Editing a nanobody against bacterial adenylate kinase

The target, adenylate kinase: MHKYIFMGPQGSGKSTQADLLKADFDLVHISVGEIFRWHVTNHTKTAARITRIIDAGQLVPDEVVEEIVASRLQLHDWNYGFILDGFPRNRPQAEFFLESYDIDAVVLLDVPEKIALERIMSRHRSDDTPEAVRGRLADYHSKTKPIIELFSHKELVYRVDAGKGVEEVQREVRERLGFPLNVGSNG

The starting nanobody, numbered sequentially rather than by an antibody scheme: QVQLQESGGGLVQPGGSLRLSCSASGSLSSINVVGWYRQALGKQRELVANIARDGSIKYIDSVKGRFTISRDNAKNMVYLQMNSLKPEDTAVYFCNAKRYSILDGYEEYDYWGQGTQVTVSS

Predicted complex (target, then binder):
Amino acid sequence: MHKYIFMGPQGSGKSTQADLLKADFDLVHISVGEIFRWHVTNHTKTAARITRIIDAGQLVPDEVVEEIVASRLQLHDWNYGFILDGFPRNRPQAEFFLESYDIDAVVLLDVPEKIALERIMSRHRSDDTPEAVRGRLADYHSKTKPIIELFSHKELVYRVDAGKGVEEVQREVRERLGFPLNVGSNG
Amino acid sequence: QVQLQESGGGLVQPGGSLRLSCSASGSLSSINVVGWYRQALGKQRELVANIARDGSIKYIDSVKGRFTISRDNAKNMVYLQMNSLKPEDTAVYFCNAKRYSILDGYEEYDYWGQGTQVTVSS
């Protein structure tokens, strides 16, 4: 089965690309962000634990995130592949994952800072400034570099130019991973 | 959107006092941690003090008993009262706010002010 991690900063379009790919193939988009949202909106014990941690001014510990991902993967129907999105976010998480799971590729969606910034700012959110967004992008690259190095040493990384249009990026993703470019097309 | 602006820096003699203020353009009620960092010339930026949403306060050892952090969410203000200032406290002081968003998929938002210079001249 096809087992992928999609990586990219905010504004890279990785969730869009994952959704387009799963729409045509037997893949499940496992979004860690959506798992967190589910916990919060359903007021689980996990959400309460996380809220207490962040209200004390602390980041969510890696072990909590790892437990959430592992629990989700234990429920996975292995008749389908998956695209993991939003994890790992640091080297300890990446090392945890590789100790227990195989993957076939890491798709790295490289997006120029200017384009990522334009995409983020176009969402019309009032909680971001260009300076704040640039800081988060720089922080993302700093934290992600060790992860990319780890996966690159295992020859798992496929770098994709995510500055292009949605269809062009999807085409490159499919070509690099060996998927047909036009599923269901009989033309 | 949270924009931070520091004020209150300046030149002071050893043993003197300054009060730094940080004005926020957005609501601080959604912010998980607010605090002050400083960066001396040629050194890395370091935490000085912070105050978490649950009221927890942290100071680095070198400022304990001399500096006091406080926040006023109604006025969107963060303060750092600095007493018994020493030459080693000379630095650019930055206001910082951190928002941890679980609803946006486990994201950290980091907001910084432009900094205010504090100089303690011996």

Every structure and binding outcome here came from a prediction model, and none was measured in the lab.

The first mutant carried Asp54Phe in the nanobody's CDR2. Asp54 had rested against the target's Asp55 and Ala56, with a backbone hydrogen bond to Asp55. Predicted affinity fell sharply, and the start remained the working design. The model could not place the mutant reliably, perhaps because a bulky ring did not fit so close to the target's backbone.

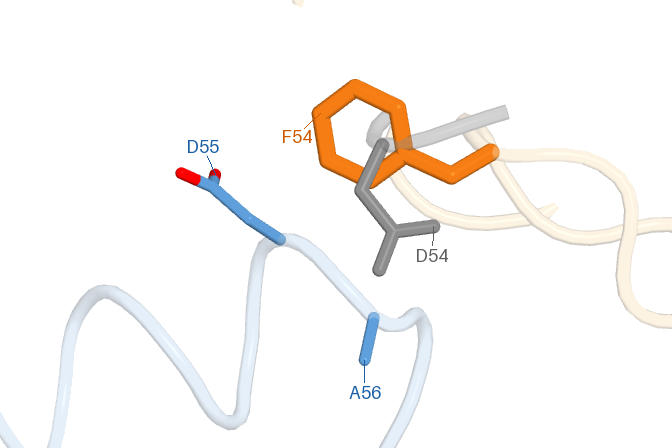
Asp54Phe beside target Asp55 and Ala56, with the old side chain gray, the new one orange and target residues blue. These views use one predicted model apiece and draw its polar contacts as dashes; a bond that most other predictions lack is treated as absent in the text.

Asp104Glu lengthened a CDR3 residue that only grazed the target's Arg37. Predicted affinity hardly moved, and the edit was not kept. Glutamate made the same faint contact with the same charge.

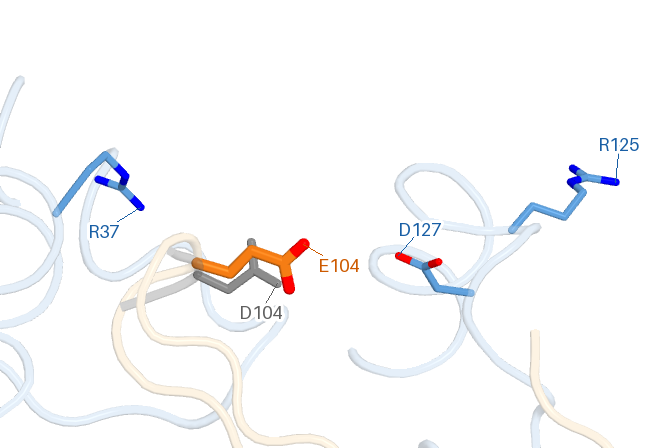
Asp104Glu with target Arg37, Arg125 and Asp127.

The next mutant combined Asn32Trp, Arg53Lys, Tyr100Glu and Tyr106Phe. In CDR1, Asn32 had hydrogen-bonded to the backbone of target Ile54, while Arg53 in CDR2 formed a salt bridge with target Asp55. In CDR3, Tyr100 lay across the target's Ile54, Gly57, Gln58 and Leu59, and Tyr106 against its Phe36, Val60, Val65 and Arg89. The modelled interaction got much weaker, with no dependable binding position. A charge on Tyr100's largely nonpolar patch was one plausible cause.

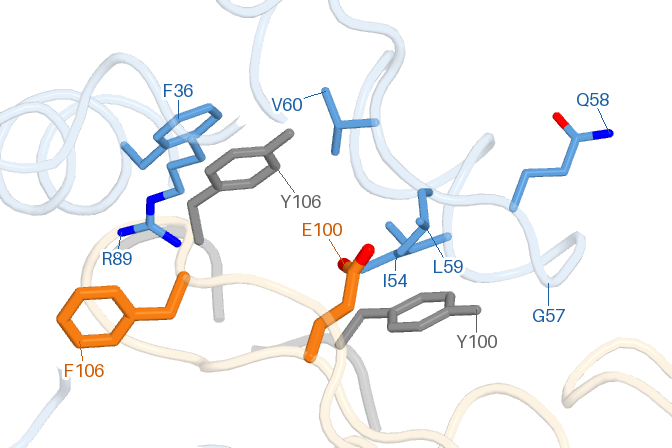
Tyr106Phe and Tyr100Glu, laid onto the earlier pose, with target Phe36, Ile54, Leu59 and Val60.

Arg53Tyr, Ile102Val, Tyr109Pro and Tyr111Ser came together. Besides Arg53's salt bridge, they affected CDR3's hold on the target: Ile102 on Phe36, Val40, Ile50 and Ile54, Tyr109 on Arg136, and Tyr111 on Ala132. By the model, this mutant was far less likely to bind, and its placement was uncertain. Losing a charge while shrinking several packing side chains may have removed too much.

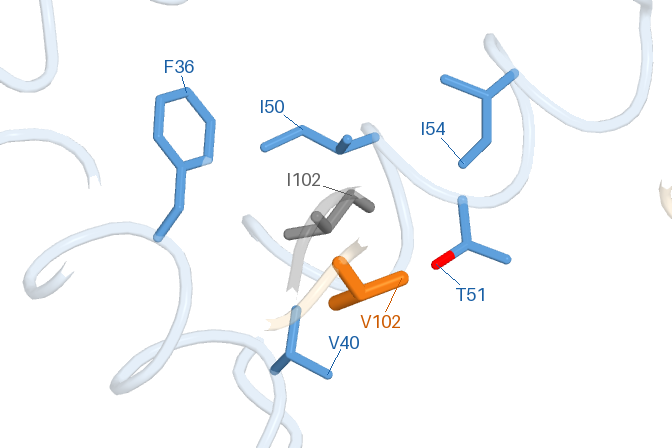
Ile102Val, laid onto the earlier pose, with target Phe36, Val40, Ile50 and Ile54.

Another mutant joined Asp54Asn, Gly105Leu, Asp110Gln and Tyr111Phe. Asp54 and Tyr111 sat as before, Gly105's backbone bonded to target Arg89, and Asp110 had no lasting contact. The modelled interaction stayed about level, so the working design was unchanged. Asn54 preserved the old contacts and Leu105 settled against the target's Val32, Phe36 and Arg89, but Phe111 lost hold of Ala132. Gains and losses may have cancelled.

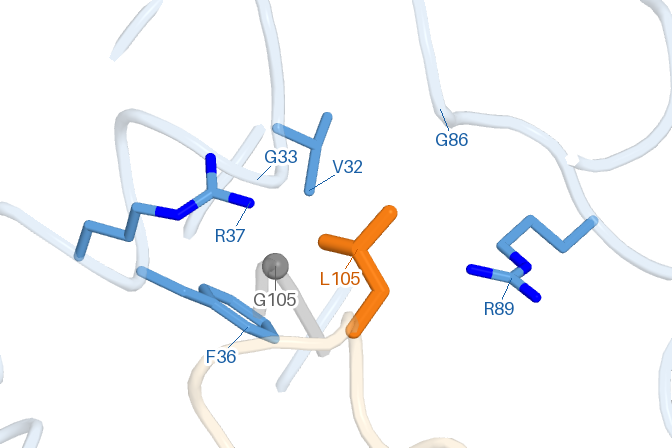
Gly105Leu with target Val32, Phe36 and Arg89.

Ile31Phe, Asp54Asn, Gly105Asn and Tyr106Phe followed. Ile31 had no regular partner, Asp54 lay by target Asp55, Gly105 bonded to target Arg89, and Tyr106 hydrogen-bonded to the target's Val60 and Arg89. Predicted affinity rose, and this became the working design. Asn105 bonded to the backbone of target Gly33, while Phe106 gave up its hydrogen bonds and nestled among the target's Phe36, Ile50 and Val60. Phe31 stayed off the interface and Asn54 kept its contacts. A nonpolar ring plausibly suited that greasy patch, though no edit could be credited alone.

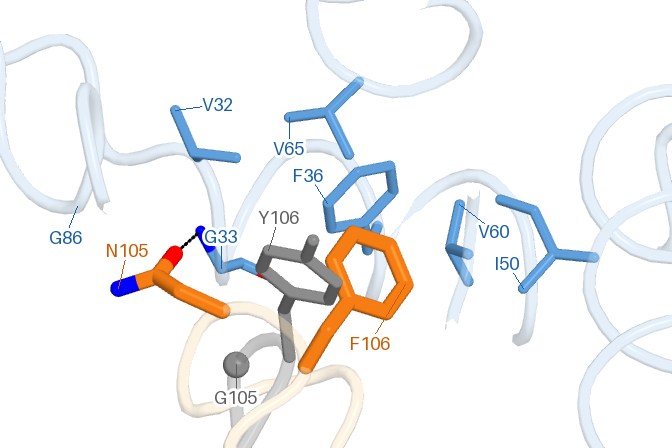
Tyr106Phe and Gly105Asn with target Gly33, Phe36, Ile50 and Val60.

Next came Val33Ile, Ala52Leu, Tyr100Arg and Glu107Asn. Val33 had touched target Gly57 and Ala52 target Ala56, Tyr100 covered its usual patch, and Glu107 formed a salt bridge with target Arg89. The modelled interface deteriorated badly, leaving no trustworthy arrangement. Crowding at the small residues or loss of Tyr100's ring could have been responsible.

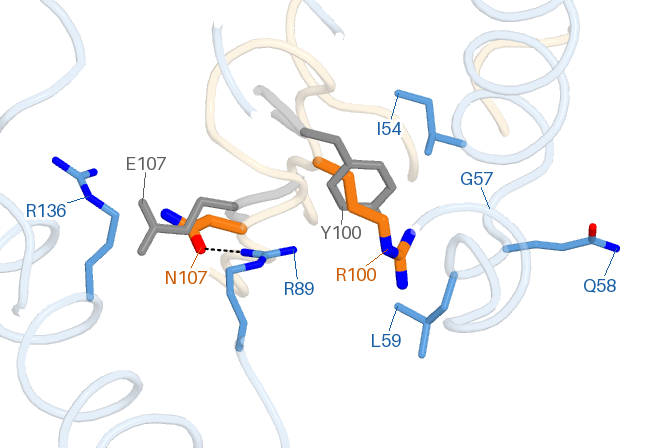
Tyr100Arg and Glu107Asn with target Ile54, Gly57, Leu59 and Arg89.

Tyr100Leu, Leu103Ser, Asn105Ser and Phe106His all lay in CDR3. On the target, the old residues had met the Gly57 patch, Arg37, Gly33 and the Phe36 patch, respectively. This mutant was expected to be a much weaker binder, and the model could not settle where it sat. Smaller or more polar side chains probably covered the nonpolar surface poorly.

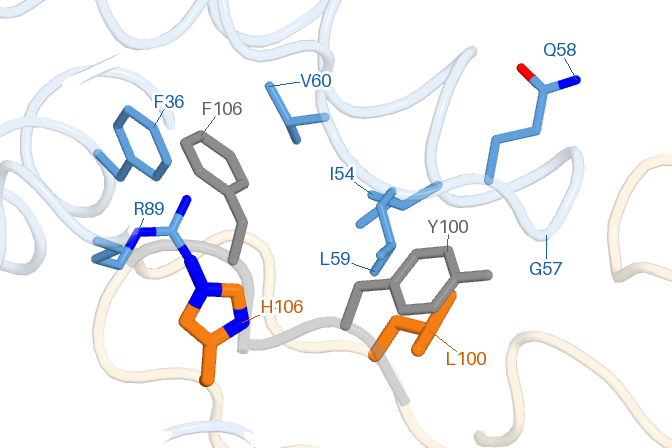
Tyr100Leu and Phe106His with target Phe36, Ile54, Leu59 and Val60.

Leu103Glu and Glu107Gly replaced a leucine resting on target Arg37 and the glutamate paired with target Arg89. The modelled interaction got stronger, and both edits entered the working design. Glu103 lay against target Arg125, Gly107 only brushed the surface, and the nanobody's N-terminus gained contacts with the target's Ser126, Asp127 and Thr129. An acid may have suited these arginine-rich surroundings, or glycine may have let the loop relax.

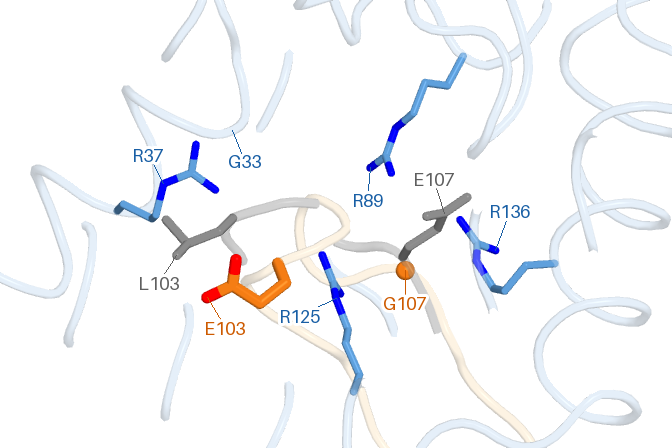
Glu107Gly and Leu103Glu with target Arg37, Arg89, Arg125 and Arg136.

Arg99Tyr changed a CDR3 residue that now formed a salt bridge with target Asp127. Predicted affinity dropped steeply. Tyr99 found no stable partner, Ile102 left the target's Arg37 and Val40, and Asp104 lost a salt bridge to target Arg136. The charge pair seemed to help position the whole loop.

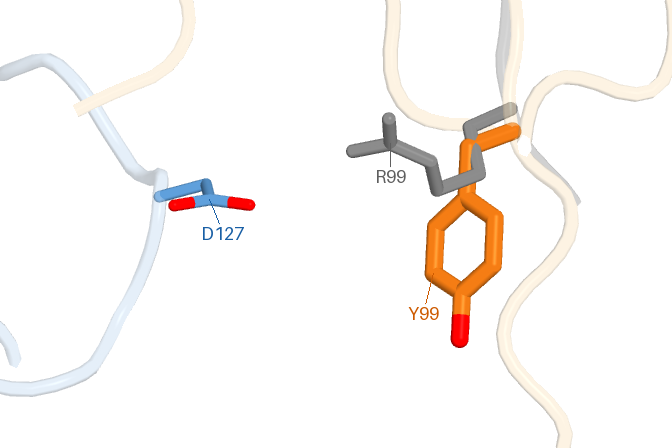
Arg99Tyr with target Asp127.

Asp104Trp altered the acid paired with target Arg136. The modelled interaction became far weaker. Tryptophan pressed against the target's Gln10, Arg136 and Tyr140, but the salt bridge went, as did hydrogen bonds from the nanobody's Asn105 and Tyr109. Extra bulk apparently could not replace a negative charge, which the harmless glutamate edit had retained.

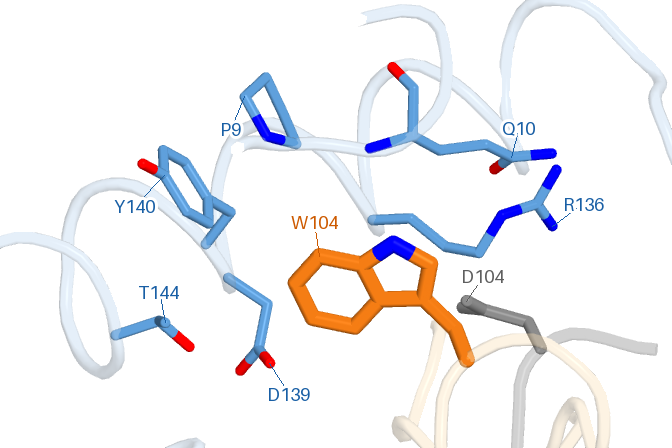
Asp104Trp with target Gln10, Arg136 and Tyr140.

Arg99Lys and Glu103Asp conserved the charges facing target Asp127 and Arg125. The mutant was less likely to bind, by the model. Lys99 kept its salt bridge and Asp103 formed one with target Arg37, but Asp104 lost target Arg136 and Tyr109 its bond to target Gln10. Side-chain length and shape seemed to matter alongside charge.

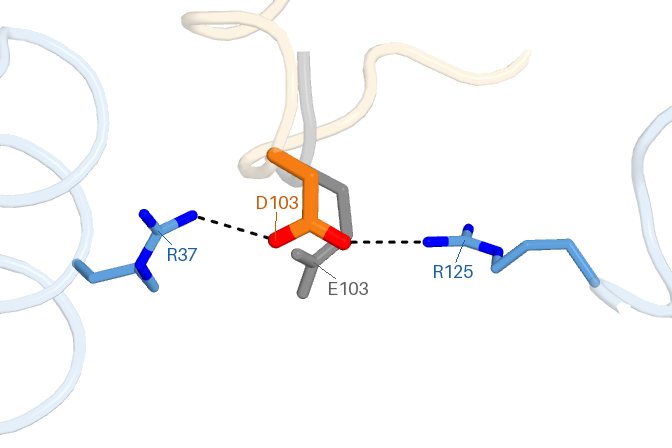
Glu103Asp with target Arg37 and Arg125.

Tyr111Trp enlarged a ring lying on the target's Thr129 and Ala132. Predicted affinity fell. Trp111 shifted to target Asp127, and Asn105 and Tyr109 lost their hydrogen bonds to target Gly33 and Gln10. The larger ring may have nudged CDR3 out of place.

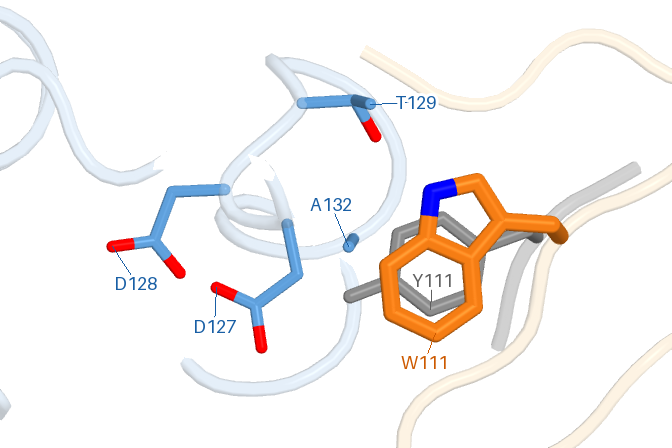
Tyr111Trp with target Asp127, Thr129 and Ala132.

Asn32Val and Ala52Arg changed a residue then skimming target Ile54 and another seated on target Ala56. The modelled interface deteriorated. Val32 and Arg52 met those same partners, but Ile102 came away from the target's Arg37 and Val40. The long arginine may have tilted the nanobody, although the edits were not separated.

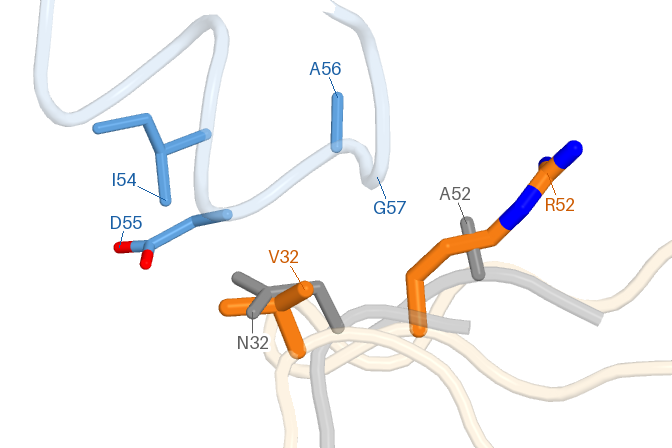
Ala52Arg and Asn32Val with target Ile54, Asp55 and Ala56.

Glu103Gln, Asn105Lys, Asp110Asn and Tyr111Phe were tried together. On the target, Glu103 had touched Arg125, Asn105 lay by Val32, Gly33 and Phe36, Asp110 grazed Ala132, and Tyr111 covered Thr129 and Ala132. A much weaker binder was predicted. Gln103 moved to target Arg37, Lys105 to Gly86 and Phe111 to Asp127, while Asn110 made no lasting contact. Making the loop more positive near the target's arginines was a likely cost.

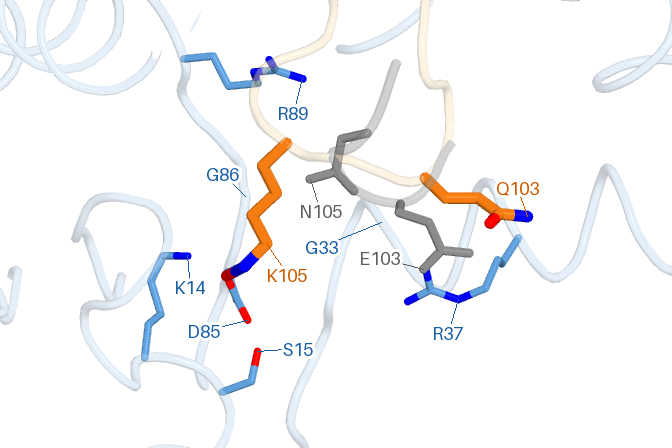
Asn105Lys and Glu103Gln with target Gly33, Arg37, Gly86 and Arg89.

Asp110Val changed only the residue grazing target Ala132. Predicted affinity rose, and the mutant became the working design. Valine itself still scarcely touched the target, but the nanobody's Ser101, Tyr109 and Tyr111 gained contacts with target Asp127 as the N-terminus lost some of its own. The benefit looked indirect, perhaps through the shape of CDR3.

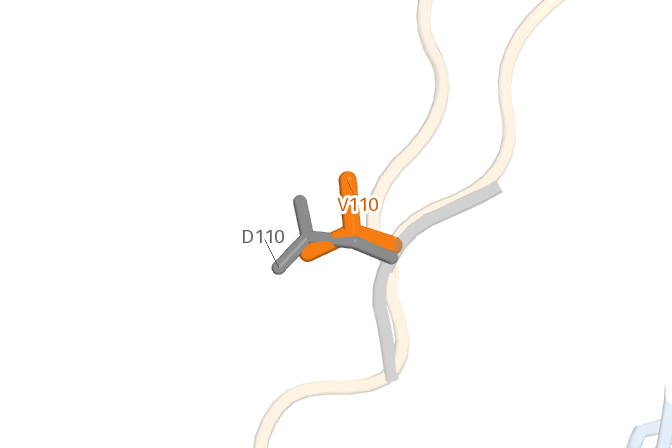
Asp110Val, with no target residue close enough to be drawn.

Ser101Tyr replaced a serine hydrogen-bonded to target Asp127. The modelled interaction got weaker. Tyr101 kept that bond and reached target Arg125, but Glu103 lost Arg125, and Asp104 and Tyr109 also lost packing. The ring probably displaced its neighbours.

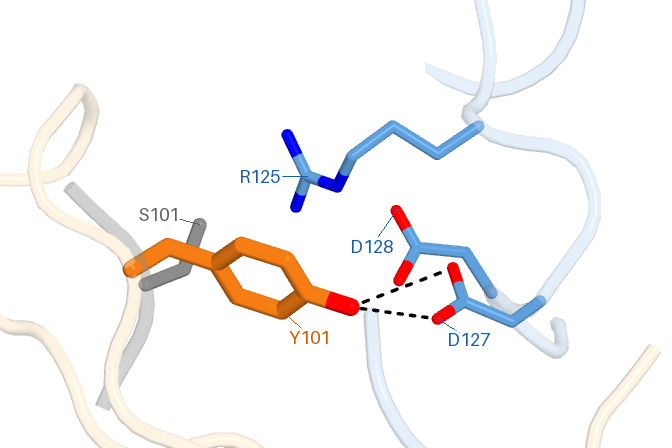
Ser101Tyr with target Arg125 and Asp127.

Ala52Val slightly enlarged the residue on target Ala56. Predicted affinity fell a long way. Val52 touched the target's Ala56 and Gly57, but the nanobody's Asn54 lost its packing on Ala56. Space there seemed very tight, consistent with the losses in mutants carrying leucine or arginine.

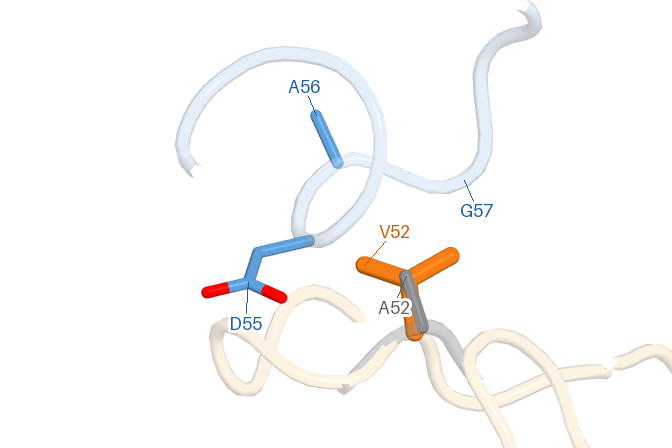
Ala52Val with target Asp55, Ala56 and Gly57.

The best design carried Ile31Phe, Asp54Asn, Leu103Glu, Gly105Asn, Tyr106Phe, Glu107Gly and Asp110Val. It was expected to be a far stronger binder than the start, with a confidently modelled interface.

Its sequence: QVQLQESGGGLVQPGGSLRLSCSASGSLSSFNVVGWYRQALGKQRELVANIARNGSIKYIDSVKGRFTISRDNAKNMVYLQMNSLKPEDTAVYFCNAKRYSIEDNFGEYVYWGQGTQVTVSS

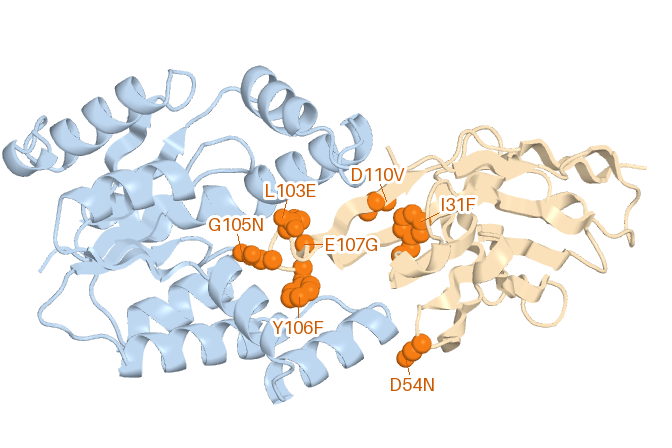
The whole final complex, with the target pale blue, the nanobody pale orange and side chains that differ from the start as orange spheres.

Against this target, the predictions favored a close fit along its stretch from Ile54 to Leu59. That meant a small alanine at nanobody position 52, asparagine or aspartate at 54, Arg53 paired with target Asp55, and Tyr100 lying across the patch. Nonpolar Ile102 and Phe106 covered the nearby surface around target Phe36, Val40 and Val60. The evidence for positions 53, 100, 102 and 106 came only from contacts and combined edits.

On the target's charged side, the predictions favored Arg99 and a small Ser101 facing Asp127, an acid at 104 facing Arg89 and Arg136, and tyrosines at 109 and 111, supported by valine at 110. Glu103, Asn105 and Gly107 belonged to favorable combinations. The predictions argued against added bulk at 52, 54, 101 and 111, and against trading the charges at 99 or 104 for aromatic rings, since a larger side chain's new contacts often came at the expense of its neighbours'.